# Designing a minibinder against a Thalassotalea DUF2845 protein

The target is a DUF2845 domain-containing protein from Thalassotalea, and the sequence used may cover just one domain of it.

Target sequence: MKLHAKYALLTAMLSVSSLTMISVAEAAQIKAVRCSGGIAKLKMDKFEVIDRCGTPLDREVISALDERKVERMVYRFSTSESEPLTIFTFEEGKLTLIEKNP

Starting design: MSMREELIAKLVTLLAALDKAEEELEAKGLSDEDQDMMTVLAGELIQAAQDPGASRSTMRNYVYQIRDSLHKFNKRHGNERLEELVDDIYHFIN

Computed backbone of the complex, before any changes:
Amino acid sequence: MKLHAKYALLTAMLSVSSLTMISVAEAAQIKAVRCSGGIAKLKMDKFEVIDRCGTPLDREVISALDERKVERMVYRFSTSESEPLTIFTFEEGKLTLIEKNP
Amino acid sequence: MSMREELIAKLVTLLAALDKAEEELEAKGLSDEDQDMMTVLAGELIQAAQDPGASRSTMRNYVYQIRDSLHKFNKRHGNERLEELVDDIYHFIN
């Protein structure tokens, strides 16, 4: 009796915290950024991103094992070297992740 | 909840409302680029709110840009929900 009540309380608190953290992390994801020739946003086709943002400083293919291509492109959109780099991740030719990396 | 956390929650709500309104605003003749600018500004403000080194003045300037962007395009025929959310954020930071 006492052991079940203790575990039930702990489980409920952990479940609430996990759900809250997942929601905040997903909602705080970068959805769009300014490029020199427009705006790049999630779900945009890779060629349209290149058309708006120009040639990346670097690009790397991450995975091709199951014919699902994951590619990263690195950009610098600021003239200041103190500003972070922008990293685009594409999955099957669609922009799925935008990150800032100093 | 801290001021920064509450601001982030409001901005998340604004981003969801922007996504929901996309087809309506496009039908009213607002360009994708103009709509996307608000998404960019909201994202930049969320990043500033998560950065302990960002000042309240910096965050306030982003809020002013979001408000100006919305007022420029949604004056008479705009989305009431977006106007309410942006007004709430504006008064929250001031």

The starting design is a helical minibinder of 94 residues, and the modelling finds no reliable way to seat it on the target. Every structure and every effect on binding described here comes from computation, with no experiment behind it. Each step edits the reference, meaning the best design so far, and is judged against it.

Step 1. Asp36Ile/Met37Phe gives a poorer predicted binder. These neighbours on the binder's helix 2 both become more hydrophobic: a carboxylate gives way to a branched hydrocarbon, and a flexible chain to a rigid ring. Neither design has a dependable placement on the target, so contacts cannot explain the result. The starting design remains the reference.

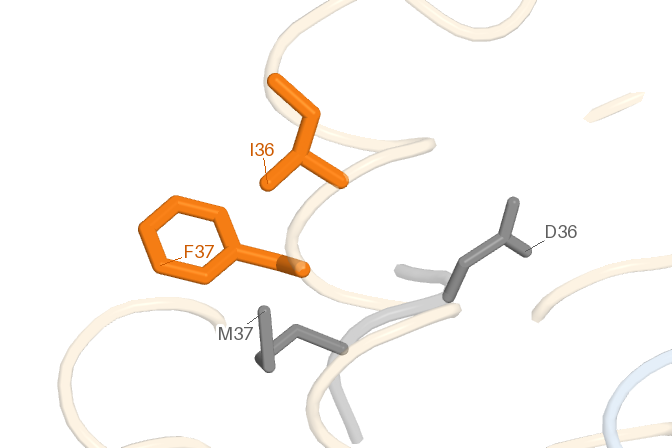
Asp36Ile/Met37Phe, with the old binder laid onto the new pose, old side chains gray and new ones orange; target residues, blue in these close-ups, are too distant to be drawn here. Dashes in these pictures mark polar contacts in a single prediction; the text counts only contacts that most of the models share.

Step 2. With Val40Ile, the design is again a poorer predicted binder. The edit lengthens a branched side chain on helix 2 by one carbon. The position may have little use for extra bulk, but the binder's placement is still uncertain, and no contact backs that reading. Val40 stays.

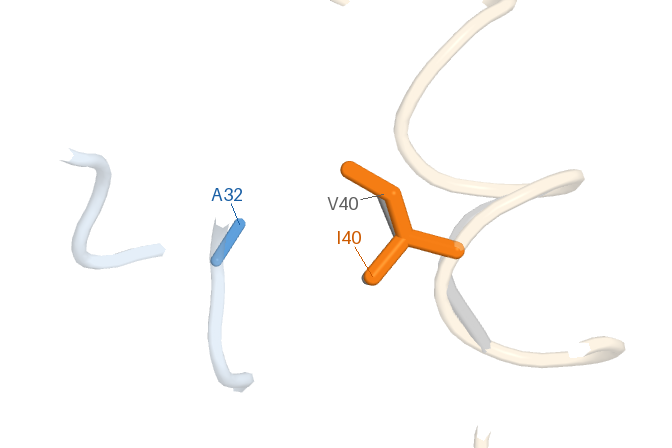
Val40Ile and the target's Ala32, with the old binder laid onto the new pose.

Step 3. Met37Ala/Val40Glu also makes a poorer predicted binder. Helix 2 loses most of one hydrophobic side chain and has another replaced by a charge. Less nonpolar surface could be the cost, though without a settled pose this is conjecture. Both edits are dropped.

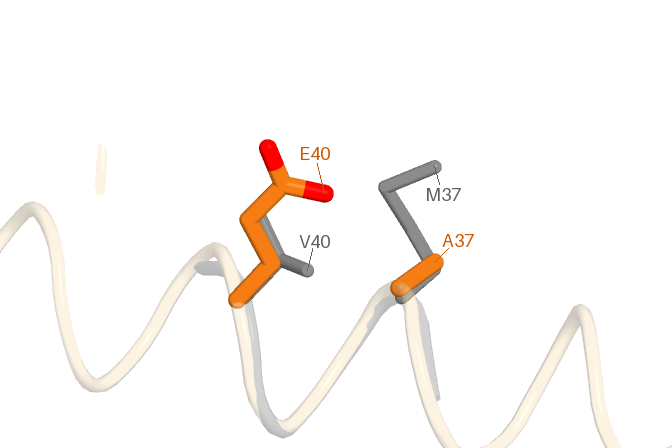
Met37Ala/Val40Glu, with the old binder laid onto the new pose and no target residue near enough to draw.

Step 4. Leu15Glu/Glu33Tyr yields a better predicted binder. The design now takes a definite position on the target. Tyr33, on helix 2, hydrogen-bonds to the target's Arg34 and lies against its Ile39, both strand residues. Glu15, on helix 1, grazes the target's loop residues Gln29 and Lys31. Tyrosine offers a ring for a hydrophobic neighbour and a hydroxyl for a polar one, while glutamate suits the vicinity of a lysine. Either edit could be responsible, and both enter the reference.

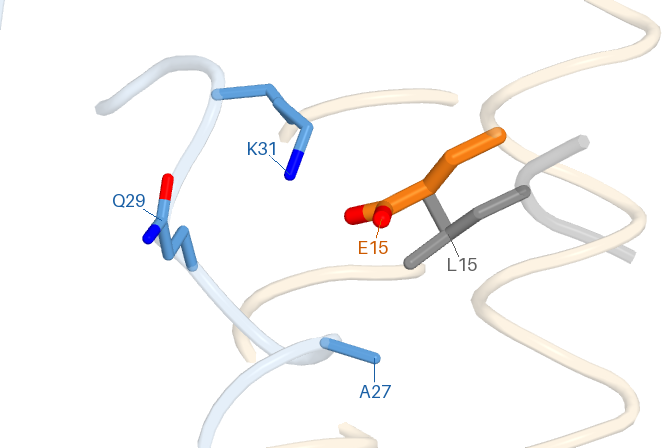
Leu15Glu beside the target's Ala27, Gln29 and Lys31.

Step 5. The single edit Gln47Val produces a better predicted binder. On helix 2, Gln47 rests against the target's Ile30, whereas Val47 rests against the target's Lys100. The binder's Gln50 also comes into contact with the target's Ala28. Lysine has a long hydrocarbon stem beneath its charge, and a compact nonpolar side chain probably fits against it well. Val47 is carried forward.

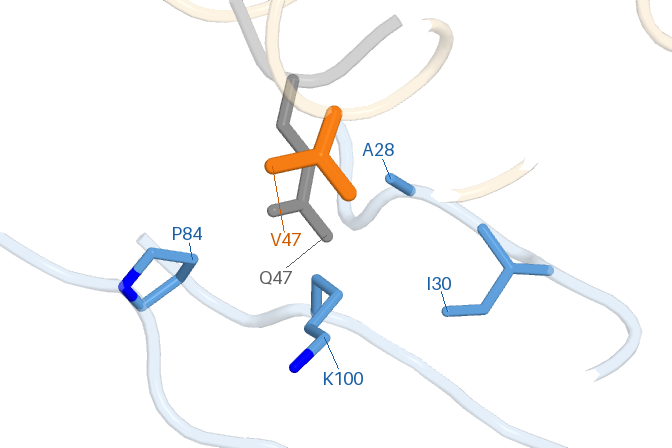
Gln47Val among the target's Ala28, Ile30, Pro84 and Lys100.

Step 6. After Val12Arg/Asn74Gln, the design is a better predicted binder. Val12, on helix 1, has no lasting contact with the target, but the longer Arg12 reaches the backbone of the target's Gln29 and forms a hydrogen bond. Loops often leave backbone carbonyls free for such a donor. Position 74, on helix 3, has no regular target partner before or after. Arg12 is thus the likelier contributor, although it is not tested alone. Both edits are kept.

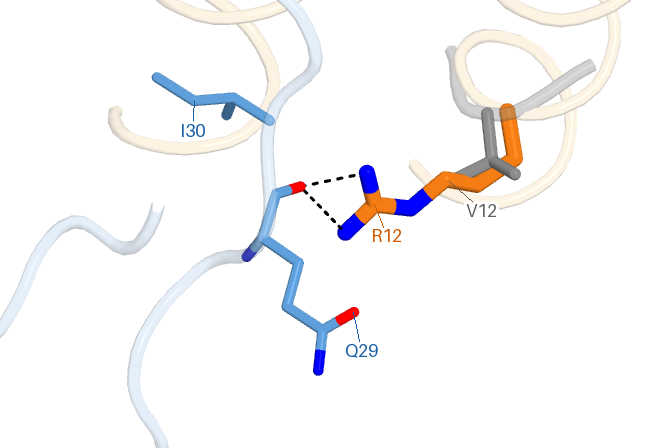
Val12Arg with the target's Gln29 and Ile30.

Step 7. Val40Ala/Gln65Glu/Gly78Pro is a better predicted binder than the reference. Val40 touches the target's Ala32, Val33 and Ile39, and the smaller Ala40 retains Ala32 and Val33. On helix 3, where Gln65 has no regular partner, Glu65 forms a salt bridge with the target's Arg34. Position 78, in a loop, stays out of the interface. Elsewhere, the binder's Asp19 gains packing and a salt bridge with the target's Lys31, while the binder's Gln50 eases away from the target's Ala28. A smaller residue at 40 may let the helix settle closer to the strand, which would fit step 2, but the new charge pairing could matter as much. All three edits pass into the reference.

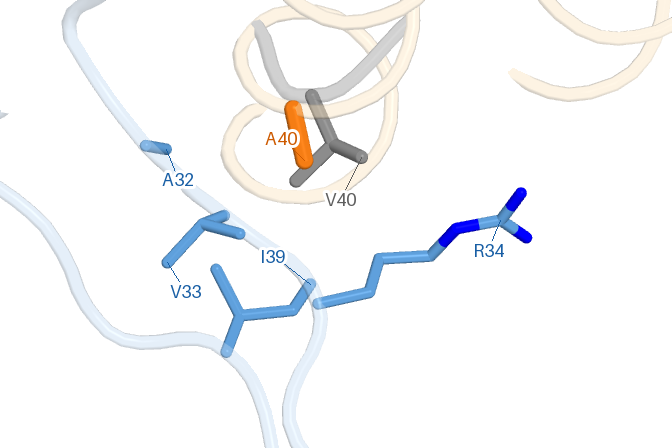
Val40Ala facing the target's Ala32, Val33, Arg34 and Ile39.

Step 8. Gln50Met/Leu82Val/His91Arg results in a far poorer predicted binder, which can no longer be placed reliably. In the reference, Gln50 on helix 2 only brushes the target's Ala28, and Leu82 and His91 on helix 4 have no persistent target contacts. These contacts do not account for so large a loss. The helix 4 edits might disturb the binder's own fold, since valine, for one, favors helices less than leucine does. The variant is set aside.

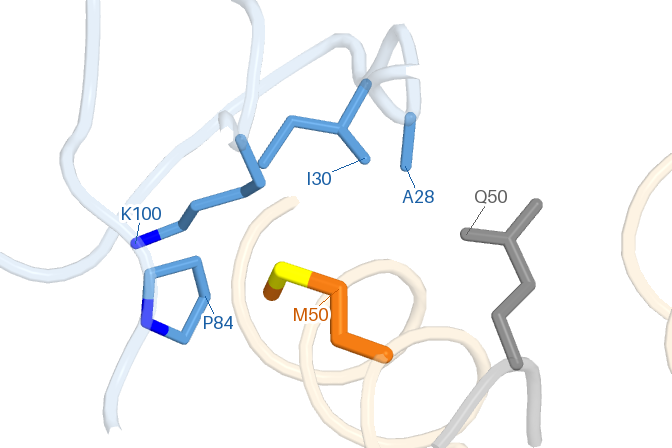
Gln50Met with the target's Ala28, Ile30, Pro84 and Lys100, the variant laid onto the earlier design's pose.

Step 9. Asp36Tyr alone makes the design a far poorer predicted binder. Asp36, on helix 2, sits against the target's Ile39 and Lys41 and forms a salt bridge with that lysine. Tyrosine removes the charge and adds a large ring, and the defined pose disappears. The site appears to want a short acidic side chain, consistent with step 1, although charge and size are not tested separately. Asp36 is retained.

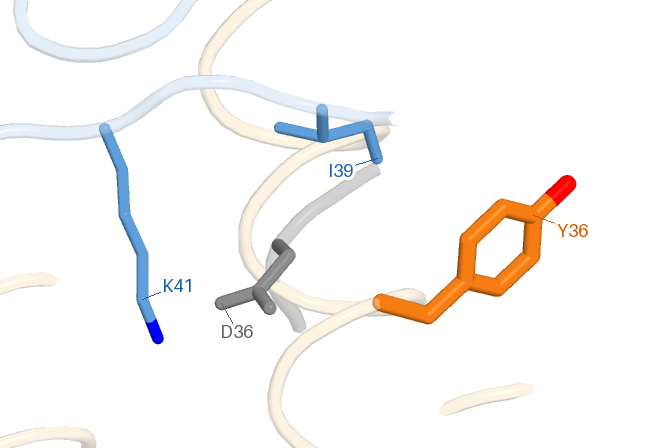
Asp36Tyr by the target's Ile39 and Lys41, the variant laid onto the earlier design's pose.

Step 10. Met3Phe leaves the design about as good a predicted binder as before. Position 3 lies near the start of helix 1, and neither side chain engages the target consistently. Exchanging hydrophobic residues outside the interface plausibly has little to act on. The reference keeps Met3.

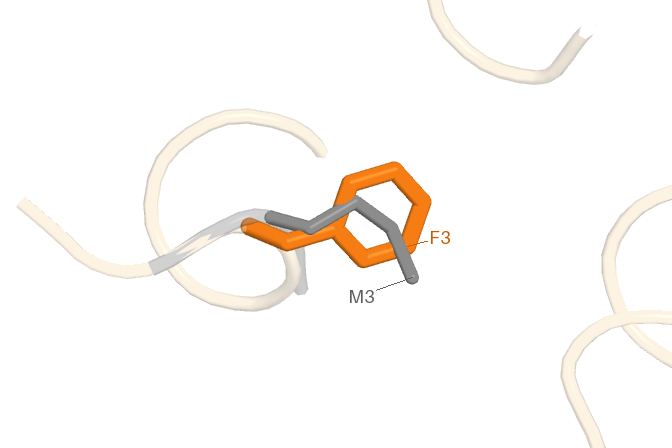
Met3Phe, with no target residue close enough to be drawn.

Step 11. From Thr39Val/Gly43Glu, both on helix 2, comes a far poorer predicted binder. Thr39 fits against the target's Lys31 and Ala32, which Val39 merely skims. Gly43 is only just in touch with the target's Ile30, while Glu43 presses against it. The binder's Ala40 and Leu41 gain contact with the target's Ile39 and Arg34, respectively. Helix 1, however, loses the hydrogen bond from Arg12 to the target's Gln29, and the packing of Glu15 and Asp19 against the target's Lys31. A long side chain in place of glycine may tilt the binder away from the loop, though the missing threonine hydroxyl could also matter. New contacts in one place can cost more valuable ones elsewhere. Neither edit is kept.

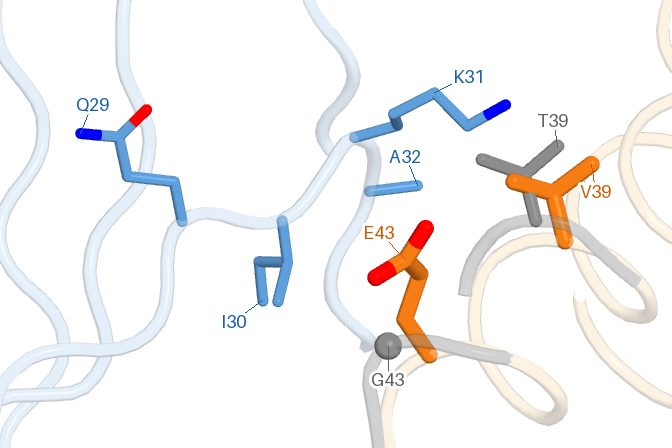
Thr39Val/Gly43Glu alongside the target's Gln29, Ile30, Lys31 and Ala32.

Step 12. Asp19Arg/Glu44Asp/Glu65Lys is a far poorer predicted binder. In the reference, Asp19 on helix 1 forms a salt bridge with the target's Lys31, and Glu44 on helix 2 and Glu65 on helix 3 each form one with the target's Arg34. The edits put positive charges at 19 and 65, opposite positive target residues, and shorten the acid at 44. The variant has no trustworthy pose. Charge repulsion is the natural inference, but each edit's share is unknown. The reference stands.

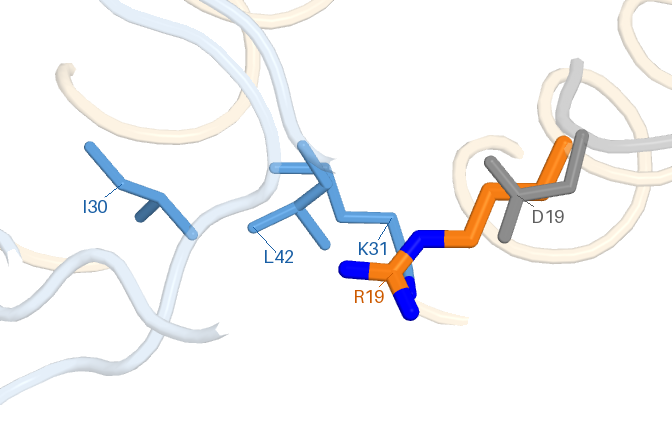
Asp19Arg near the target's Ile30, Lys31 and Leu42, the variant laid onto the earlier design's pose.

Step 13. The design carrying Leu41Phe/Tyr62Trp is a poorer predicted binder. Leu41 on helix 2 and Tyr62 on helix 3 each lightly touch the target's Arg34. Phe41 makes fuller contact with it, while Trp62 makes none that lasts. The binder's Gln50 regains the target's Ala28, but Glu65 loses its salt bridge with the target's Arg34, and Tyr33 comes off the target's Ile39. Larger rings around the arginine may displace partners that serve it better. The edits are discarded.

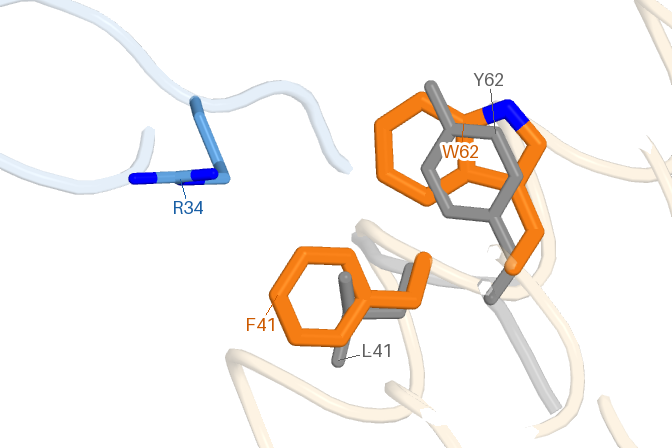
Leu41Phe/Tyr62Trp around the target's Arg34.

Step 14. Ala40Gly/Glu65Asn gives a far poorer predicted binder, with no well-defined position on the target. Glycine lacks the methyl group that Ala40 sets against the target's Ala32 and Val33, and it tends to destabilize helices. Asparagine is neutral and cannot replace the salt bridge from Glu65 to the target's Arg34. Either loss could drive the result, so Ala40 and Glu65 both remain.

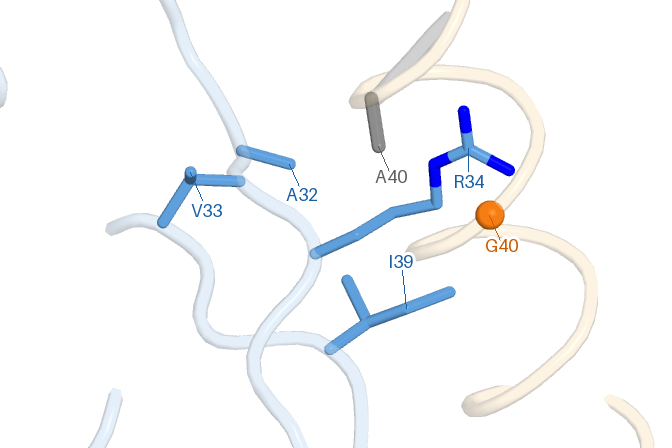
Ala40Gly and the target's Ala32, Val33, Arg34 and Ile39, the variant laid onto the earlier design's pose.

Step 15. With Ala16Asp/Gln35Leu/Gln50Met, the design is a better predicted binder. On helix 1, Asp16 comes just within reach of the target's Lys31, where Ala16 has no regular contact. Position 35, on helix 2, has no stable target partner in either form. Met50 nestles against the target's Ala28, which Gln50 only brushes. Extra negative charge near the lysine and a nonpolar partner for the alanine are both plausible gains. Since Met50 is accommodated here, the loss in step 8 more likely involves the helix 4 edits. This variant becomes the reference.

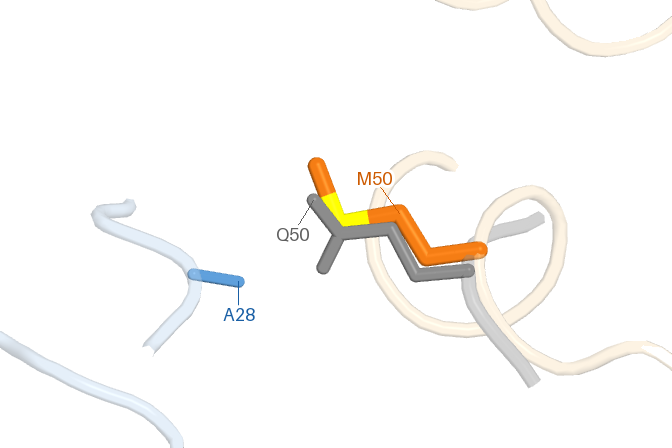
Gln50Met next to the target's Ala28.

Step 16. Glu15Tyr is neither a clearly better nor a clearly poorer predicted binder. Glu15, on helix 1, lies along the target's Lys31. Tyr15 keeps that contact, adds the target's Ile30, and hydrogen-bonds to the lysine's backbone. These gains may simply offset the loss of a negative charge near the lysine. Glu15 stays.

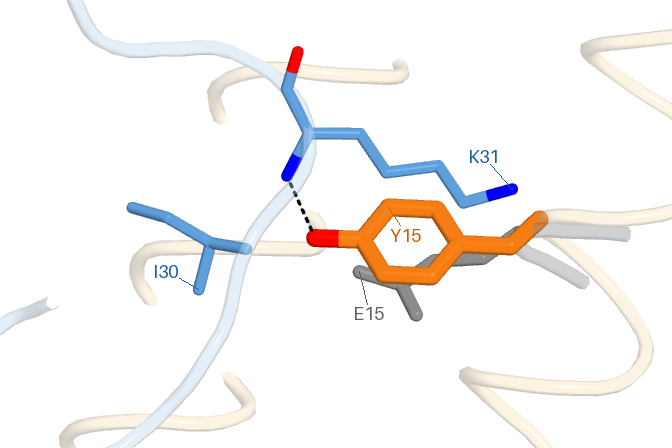
Glu15Tyr with the target's Ile30 and Lys31.

The best design overall comes from step 15 and carries the edits of steps 4, 5, 6, 7 and 15. It is a far better predicted binder than the starting design, and its interface is modelled with confidence.

Final design: MSMREELIAKLRTLEDALDKAEEELEAKGLSDYDLDMMTALAGELIVAAMDPGASRSTMRNYVYEIRDSLHKFQKRHPNERLEELVDDIYHFIN

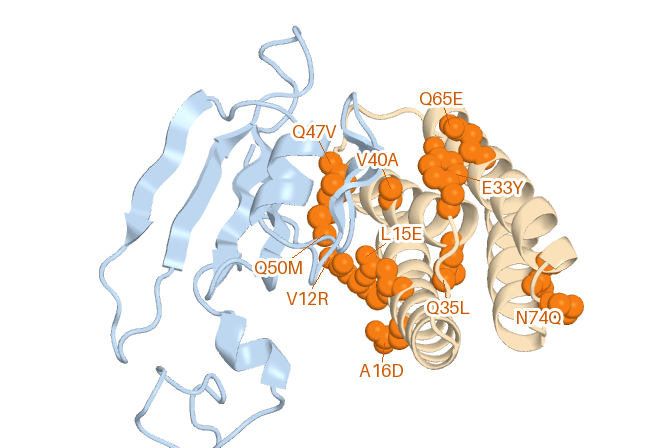
The whole final complex, with the target pale blue, the binder pale orange and the side chains that differ from the start as orange spheres.

On this target, the predictions favor acidic side chains facing the basic ones. The binder's Asp19 pairs with the target's Lys31, Glu22 and Asp36 with its Lys41, and Glu44 and Glu65 with its Arg34. Of these acids, only Asp36 is tested alone. On helix 1, the predictions also favor a long hydrogen-bond donor such as Arg12 for the backbone of the target's Gln29, while position 15 accepts glutamate or tyrosine about equally beside the target's Lys31.

Helix 2 supplies most of the packing. Its Tyr33 and Met37 cover the target's Ile39, with Met37 also meeting the target's Arg34. Small residues, Thr39 and Ala40, lie along the target's stretch from Lys31 to Val33, and Gly43 leaves room for its Ile30. Farther along the helix, nonpolar Val47 and Met50 meet the target's Lys100 and Ala28.

The predictions argue against replacing the acid at 36 with a bulky neutral residue. Less firmly, because the edits come in groups, they disfavor removing or reversing the charges at 19 and 65, glycine at 40, valine at 39 together with a long side chain at 43, and larger rings at 41 and 62 around the target's Arg34.